Fitting an antibody to a charged patch on a Vibrionales transporter

A surface crowded with charged and polar side chains is awkward to bind. Water already serves these groups well, so an antibody that covers them has to replace the lost hydrogen bonds and avoid bringing like charges together. The site considered here, on a transporter from Vibrionales, poses this problem with acids, bases and histidines lying close together across helices and loops.

The target sequence, which may be one domain of the protein, is: MTFPNLKRYVAIVLLALLPFAAYSADESKADHYEGIEIEVNINTASSHELATLLLGVGEKKAQQIVSYREVHGEFKHADDLQQVKGIGQATVDKNRSRIRL

The starting binder is an antibody Fv with heavy and light variable domains: VH: EVQLVESGGGLVQPGGSLRLSCAASGFTFSKSYFNWVRQAPGKGLEWVGEIIRDYGYTTTHYAESVKGRFTISRDDSKNSLYLQMNSLKTEDTAVYYCARDVPYPGGKYDPNENEAPWGQGTTVTVSS VL: DIVMTQTPLSLSVTPGQPASISCKSSQSLQRFGGKSYLNWVLQKPGQSPQRLIYEGSNRASGVPDRFSGSGSGTDFTLKISRVEAEDVGVYYCMQDRIPSTFGQGTKLEIK

Folding the sequences together gives this model.
């Protein structure tokens, strides 16, 4: 039905390539990343995965996400990341397309 | 008009199976969250489970009393929600409602996207 | 599971008088933004349930402003400032964490 778990480990490569003009000259590498979507399941991902994949979320915030869900149970909505202090609407919005539940 | 209509209820023996349907109209089905809620005769409301859709991914949760026996699914192409009930028990006898949950208020131009309707209910009777 | 306890379980109210229903949860329902994981649902006689209040205090579409929800944490209240005959039915509080749970219901009657 859905493929959320199949894609969560693929995501990291594309972020490293975007900021450098030297990589814009290699169109064959761009083809290899076509169709790769960054995804992270906020209920199952490790703190390291969360820190790596969620924009604006460092290691401390990622550990707080894991601690929150261990104490209070799974997140039901992406917006409920705001239950974690220091995560606001802007952080949720910039990650909305990559958050899985 | 915003509407949910349940169907598929009936009489079934213990251990049997039944599939309920919930047909939706008047709002954006693909962005909606849904609950199944039941009410045994003369009793209060009991949450059965939910189905959540976010960015094309689907998640379900169930009450402990039905976990492993009931499955919620959706078909966005038919604007329909389903409850597959297996291994039915007499305790499952109830009126079953589908209900929309709106995770965000709708747009300012379409008040129907803010509606959180319940269906009229469909009756399931489990007895020998 | 979060247990939801309503009081009273039954109310008889003279038309035009206020009514108040209490709901207590076994765990905090505090949500970000001053919101709560708390809903109020009304089931009128012979009808399907309808949502009155969501997120603790927000009225659902079409609900008259004589209905108000308040409270936070574990203690919540539904108030009807002036009860009308059409308000009869059973009122449920519901928390919508996972799993979701309802209170026992409060039957409101006109005296």
């Amino acid at each position: 039905m859905t493929f959320p778990n199949l894609k969560r480990y693929v995501a990291i490569v594309l972020l490293a390539l975007l900021p450098f003009a030297a990589y814009s000259a290699d169109e064959s590498k761009a083809d290899h990343y076509e169709g790769i979507e960054i995804e992270v399941n906020i209920n199952t991902a490790s703190s390291h995965e969360l820190a790596t994949l969620l924009l604006g979320v460092g290691e401390k915030k990622a550990q707080q996400i894991v601690s929150y869900r261990e104490v209070h149970g799974e997140f039901k909505h992406a917006d409920d990341l705001q239950q974690v202090k220091g995560i606001g609407q802007a952080t949720v919005d910039k990650n909305r397309s990559r958050i899985r539940l | 008009e915003v509407q949910l209509v349940e169907s598929g209820g009936g009489l079934v023996q213990p251990g049997g199976s039944l599939r309920l349907s919930c047909a939706a109209s008047g709002f954006t089905f693909s962005k909606s969250y849904f609950n199944w809620v039941r009410q045994a005769p003369g009793k209060g409301l009991e949450w059965v489970g939910e189905i959540i859709r976010d960015y094309g991914y689907t998640t379900t949760h169930y009450a402990e009393s039905v976990k492993g026996r009931f499955t919620i699914s959706r078909d966005d192409s038919k604007n329909s929600l389903y409850l597959q009930m297996n291994s039915l028990k007499t305790e499952d006898t109830a009126v079953y409602y589908c209900a929309r949950d709106v995770p965000y208020p709708g747009g300012k131009y379409d008040p129907n996207e803010n509606e959180a309707p319940w269906g009229q209910g469909t009756t399931v009777t489990v007895s020998s | 599971d979060i247990v939801m306890t309503q009081t009273p379980l039954s109310l008889s109210v003279t038309p035009g008088q206020p009514a108040s229903i209490s709901c207590k949860s076994s765990q905090s329902l505090q949500r970000f933004g001053g919101k709560s994981y708390l809903n109020w649902v009304l089931q009128k006689p012979g009808q399907s349930p309808q949502r009155l209040i969501y997120e603790g205090s927000n009225r659902a579409s079409g609900v008259p402003d004589r209905f108000s929800g308040s409270g936070s944490g574990t203690d919540f209240t539904l108030k009807i400032s002036r009860v009308e005959a059409e308000d009869v039915g059973v009122y449920y509080c519901m928390q919508d964490r996972i799993p979701s749970t309802f209170g026992q219901g409060t039957k409101l009657e006109i005296k």

Residues are numbered sequentially along each chain, not by an antibody convention. All structures and binding changes here are computed, not measured. Each design is built from and compared with the incumbent, the best variant so far.

In the starting model, heavy E50 forms a salt bridge with target K76, while heavy I52 and light I98 lie against the same lysine. Heavy Y33 meets target H77, and light F32 and Y37 cover the helix around target D80 and Q83.

The first design combines heavy Y55F with light D96E, and the calculation strongly disfavors it. In the incumbent, heavy Y55 in CDR-H2 rests against target R96 and S97, and the backbone of light D96 in CDR-L3 hydrogen bonds to target K76. One substitution removes a hydroxyl and the other lengthens an acid. Modest as they seem, the variant has no reliable bound arrangement, and this design alone cannot apportion the blame.

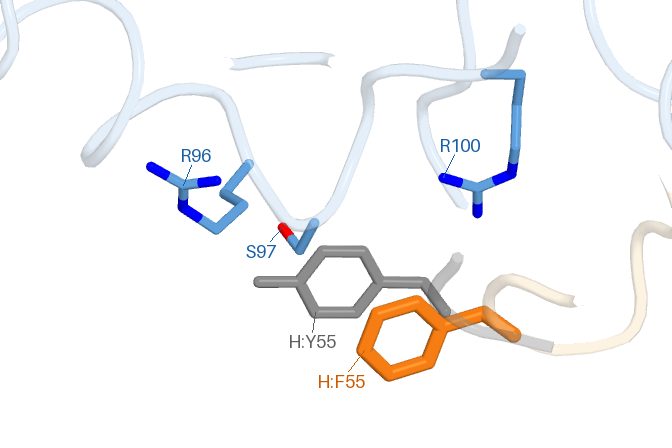
Heavy Y55F is laid onto the earlier pose beside target R96, S97 and R100, with the old side chain gray, the new one orange and target residues blue. These views use one predicted model apiece and draw its polar contacts as dashes; the text counts only contacts that most of the models share.

Light S100P, in CDR-L3, leaves predicted binding about the same. Serine only grazes target K76, as does the more rigid proline, although heavy E50 loses its packing against that lysine. The starting design remains the incumbent.

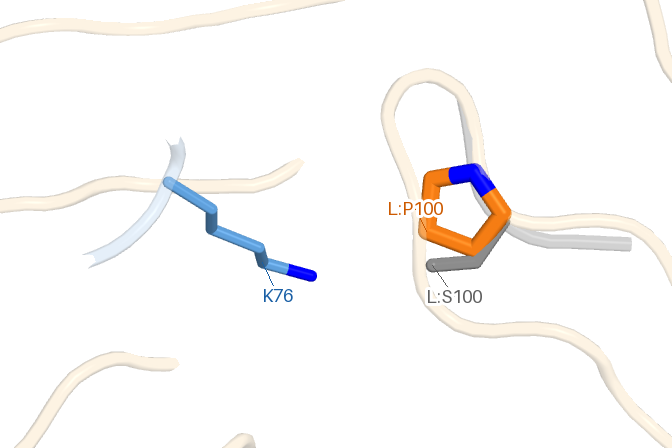
Light S100P is shown with target K76.

Light R97S, in the same loop, is predicted to impair binding severely. The arginine hydrogen bonds to target Y68, and with serine the antibody cannot be placed with confidence. Serine can form hydrogen bonds too, but it probably lacks the reach for this one, and it also gives up a positive charge.

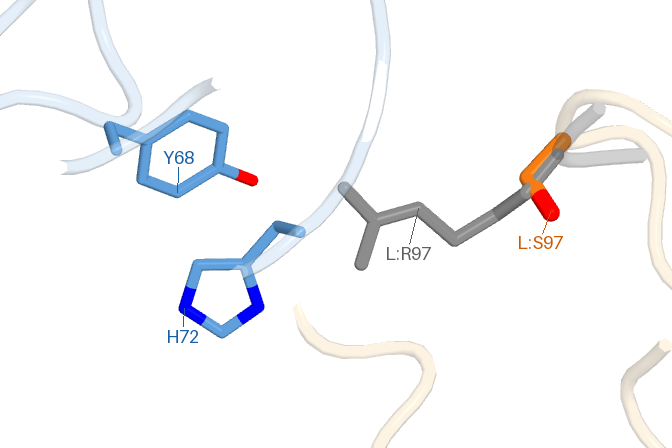
Light R97S is overlaid on the earlier pose near target Y68 and H72.

Heavy Y55F on its own is strongly disfavored by the calculation. Where tyrosine lies against target R96 and S97, phenylalanine yields no dependable complex. This substitution is therefore enough to account for the first design's result, leaving the effect of light D96E unknown. The hydroxyl may suit these polar surroundings better than a bare ring, but no specific hydrogen bond explains so large a loss.

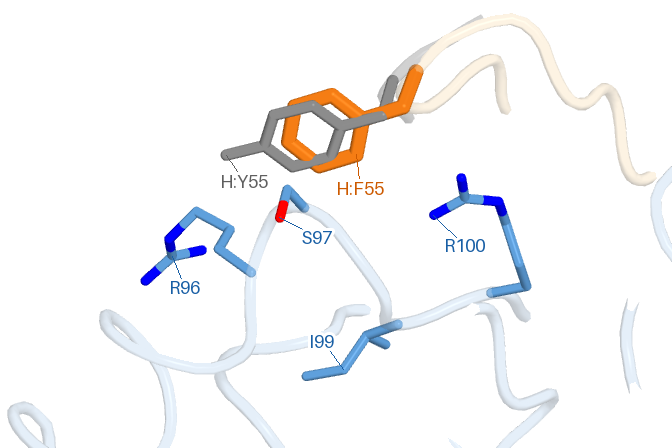
Heavy Y55F is laid onto the earlier pose with target R96, S97, I99 and R100.

Pairing heavy D54I with heavy T58E, both in CDR-H2, is predicted to impair binding greatly. Heavy D54 only brushes target A78 and L101, and heavy T58 has no lasting target contact, yet the variant finds no convincing position on the target. Trading an acid for a branched hydrocarbon could be responsible, as could adding an acid farther along the loop. The two cannot be separated here.

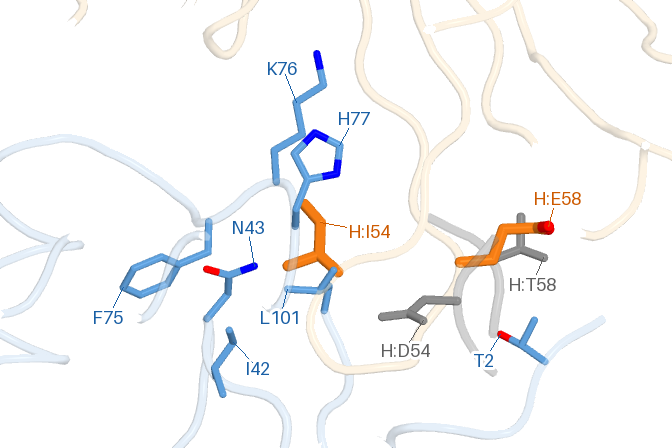
Heavy D54I and T58E are overlaid on the earlier pose, with target residues including F75, K76, H77 and L101.

Heavy D101E, in CDR-H3, is favored by the calculation and gives a new incumbent. The aspartate makes no consistent target contact, whereas glutamate forms a salt bridge with target K76. One extra methylene apparently brings the same charge within reach of a partner. Elsewhere, heavy Y33 and Y104 gain hydrogen bonds to the backbone of target K76 and A78, respectively, and heavy Y55 settles against target R100. Light F32 loses its packing against target Q83.

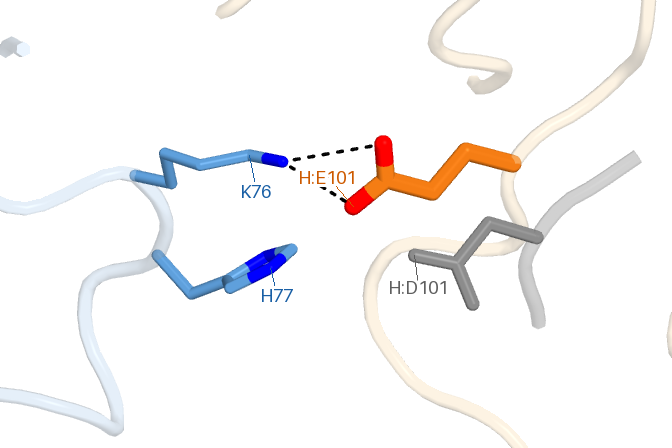
Heavy D101E is shown beside target K76 and H77.

Heavy Y33S, in CDR-H1, is predicted to improve binding and joins heavy D101E in the incumbent. Tyrosine lies against target H77 and bonds to the backbone of target K76, while serine hardly reaches the histidine. The antibody shifts, however. Heavy D54 now presses against target H77 and hydrogen bonds to the backbone of target A78, and heavy T59 packs against target L101. In exchange, heavy Y55 leaves target R100 and heavy Y57 leaves target E39. Removing the bulky ring seems to let CDR-H2 seat more favorably.

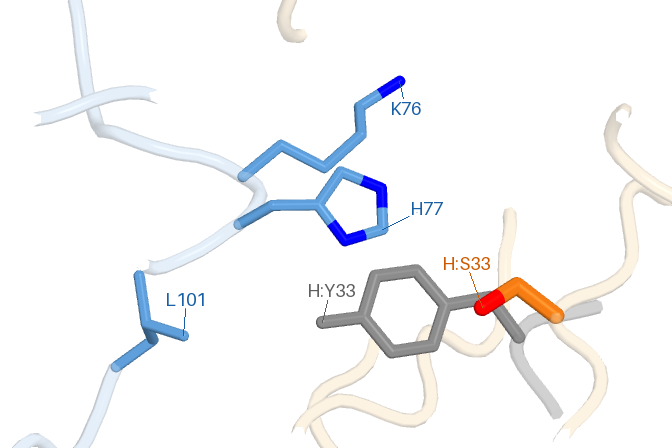
Heavy Y33S is shown with target K76, H77 and L101.

The calculation strongly disfavors light R97V. With valine replacing the arginine that bonds to target Y68, no trustworthy bound structure emerges. A short polar residue and a short nonpolar one have now both fared badly here, which suggests a need for arginine's length, its charged tip or both.

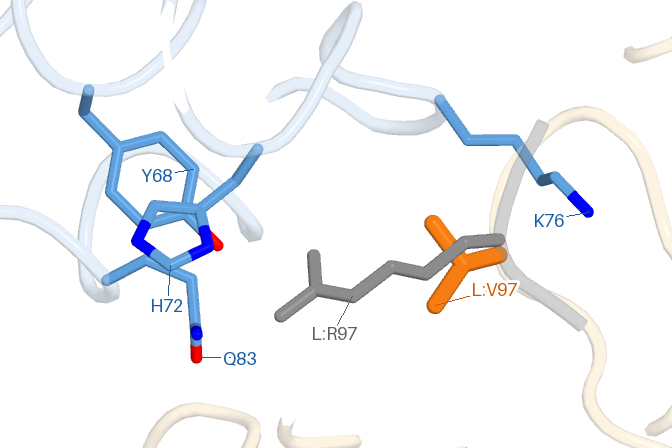
Light R97V is laid onto the earlier pose near target Y68, H72, K76 and Q83.

Heavy S33K is predicted to impair binding sharply. Serine sits at the edge of target H77, and the lysine variant cannot be positioned reliably. Lysine restores bulk and probably brings a positive charge near target K76. Together with the tyrosine result, this points to a position best kept small.

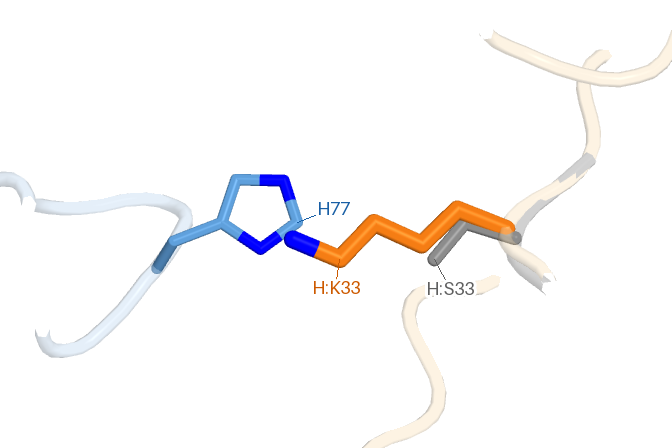
Heavy S33K is overlaid on the earlier pose beside target H77.

Heavy P105S, in CDR-H3, makes little difference to predicted binding, so the incumbent stays. Neither residue holds a steady contact with the target. The neighboring heavy Y104 gains packing against target H77 and D80, and light R97 against target H72, but light R31 loses its salt bridge to target D80. These changes may roughly cancel.

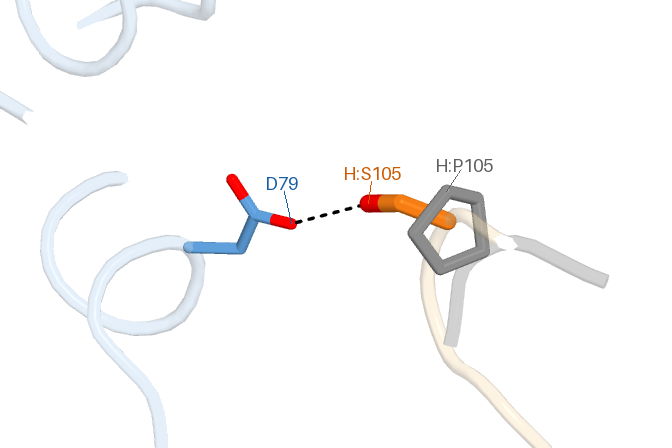
Heavy P105S is shown with target D79.

Light I98E, in CDR-L3, is heavily disfavored by the calculation. Isoleucine fits against target E74 and K76, whereas glutamate only skims target H72 and K76. Heavy E50 also loses its packing against the lysine, though heavy I52 gains some against target H77. An acid near a lysine can look attractive, but this one probably sacrifices useful nonpolar contact and faces repulsion from target E74.

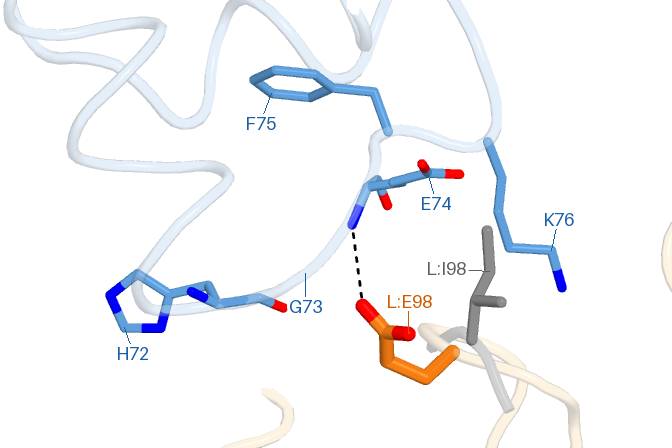
Light I98E is shown alongside target H72, G73, E74, F75 and K76.

Light S100P, now on the background of heavy D101E and Y33S, is neither favored nor disfavored by the calculation. Both serine and proline make only glancing contact with target K76, and the incumbent is unchanged.

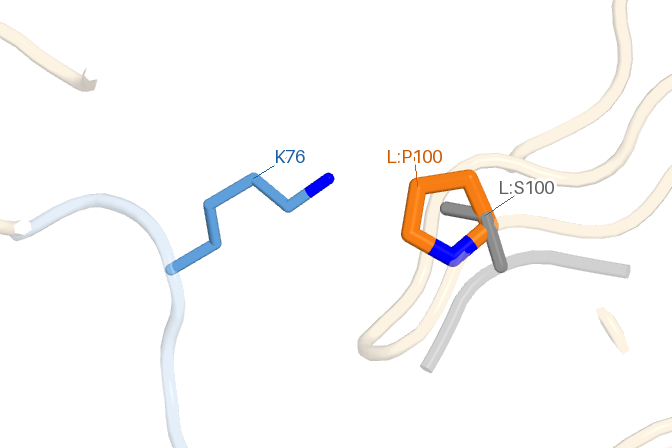
Light S100P is shown next to target K76.

With heavy Y57I, in CDR-H2, predicted binding holds about level. Tyrosine both hydrogen bonds to and lies against target R100, and isoleucine keeps only the packing. The hydrogen bond thus seems to add little, perhaps because water can serve the arginine equally well. The substitution is not carried forward.

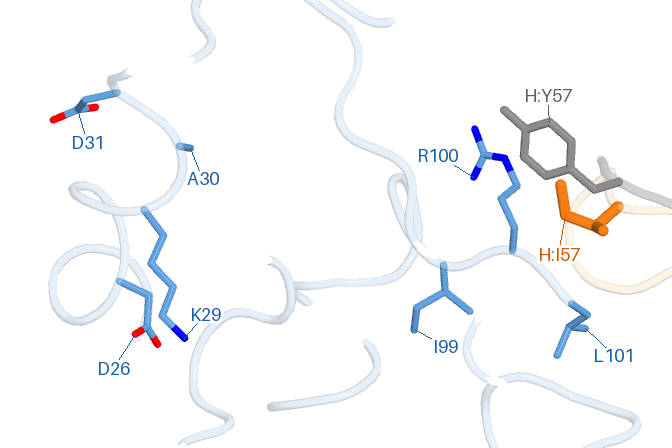
Heavy Y57I is shown among target residues including I99, R100 and L101.

Heavy D54E has essentially no predicted effect and is not kept. Like aspartate, glutamate hydrogen bonds to target H77 and the backbone of target A78, and rests against target H77 and L101. Heavy I52 adds packing with target H77 and heavy Y57 a bond to the backbone of target I99, without evident benefit. Extra length presumably offers little when the shorter acid already reaches its partners.

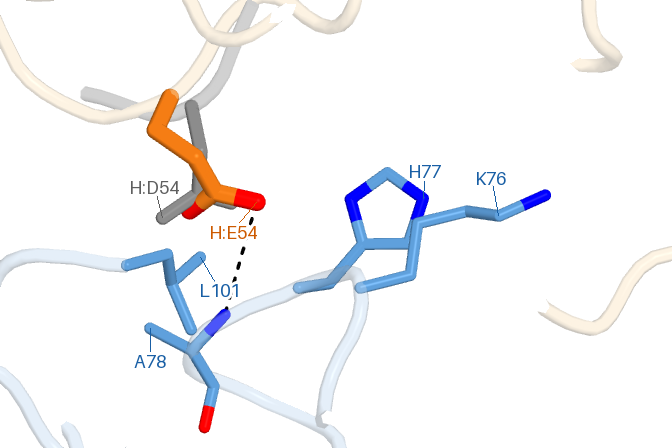
Heavy D54E is shown with target K76, H77, A78 and L101.

The calculation is indifferent to heavy R53Q, also in CDR-H2. Neither arginine nor glutamine engages the target consistently, so this positive charge appears dispensable. The incumbent keeps its arginine.

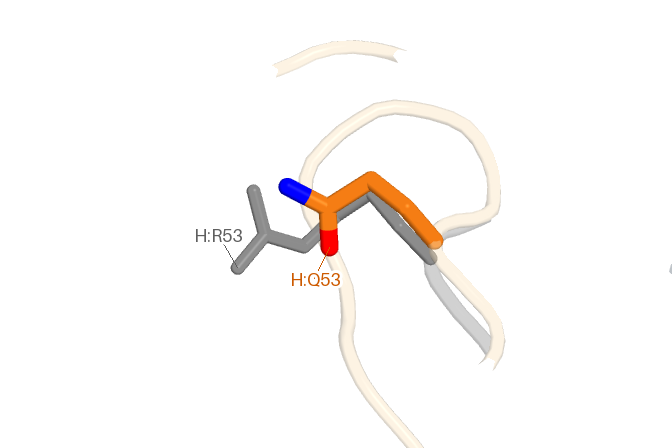
Heavy R53Q is shown with no target residue close enough to draw.

Heavy P105S together with light S100P is predicted to improve binding, and both enter the incumbent. Heavy position 105 still has no steady target contact, and light position 100 still only grazes target K76. Around them, heavy Y104 gains packing against target H77 and a hydrogen bond to target D80, heavy D54 closes against target A78, and light R31 loses its salt bridge to target D80. Each substitution alone is about neutral on this same background, so the gain belongs to the pair. Freeing one loop while stiffening another may improve the fit, but the contacts do not establish why both are needed.

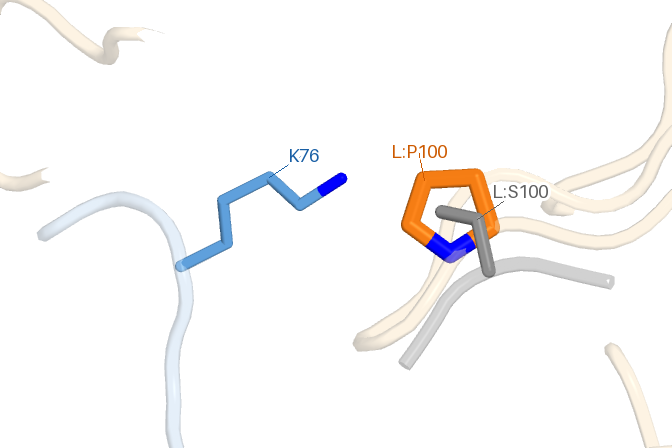
Light S100P is shown in relation to target K76.

The best design overall carries heavy Y33S, D101E and P105S with light S100P. The calculation strongly favors it over the start and models its interface with confidence.

Its sequence is: VH: EVQLVESGGGLVQPGGSLRLSCAASGFTFSKSSFNWVRQAPGKGLEWVGEIIRDYGYTTTHYAESVKGRFTISRDDSKNSLYLQMNSLKTEDTAVYYCAREVPYSGGKYDPNENEAPWGQGTTVTVSS VL: DIVMTQTPLSLSVTPGQPASISCKSSQSLQRFGGKSYLNWVLQKPGQSPQRLIYEGSNRASGVPDRFSGSGSGTDFTLKISRVEAEDVGVYYCMQDRIPPTFGQGTKLEIK

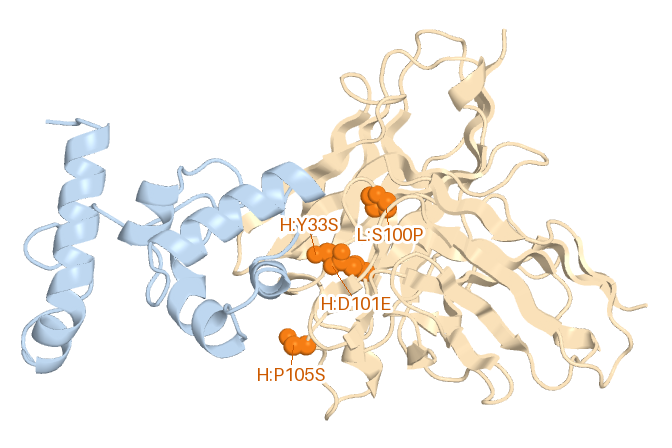
The whole final complex shows the target in pale blue, the binder in pale orange and side chains that differ from the start as orange spheres.

The predictions favor a binder that surrounds target K76 and H77 with well-placed acids and nonpolar side chains. Heavy E50 pairs with the lysine, while heavy I52 and light I98 pack against it. Heavy position 101 does better with glutamate than aspartate, although in the best design it bonds to target H77 in place of the earlier salt bridge. Heavy position 54 accepts either acid for contact with target H77 and A78. A small residue at heavy 33 appears to allow this seating, and serine at heavy 105 helps when paired with proline at light 100.

Around that center, the predictions favor tyrosine at heavy 55 against target R96 and S97, and arginine at light 97 reaching target Y68. Heavy position 57 can cover target R100 with tyrosine or isoleucine. Heavy Y104 and light F32 and Y37 lay aromatic rings along target D79 to Q83, though no alternatives are tested there. The changes to avoid, by these calculations, are removing the hydroxyl at heavy 55, shortening light 97, putting lysine at heavy 33 or glutamate at light 98, and combining heavy D54I with T58E.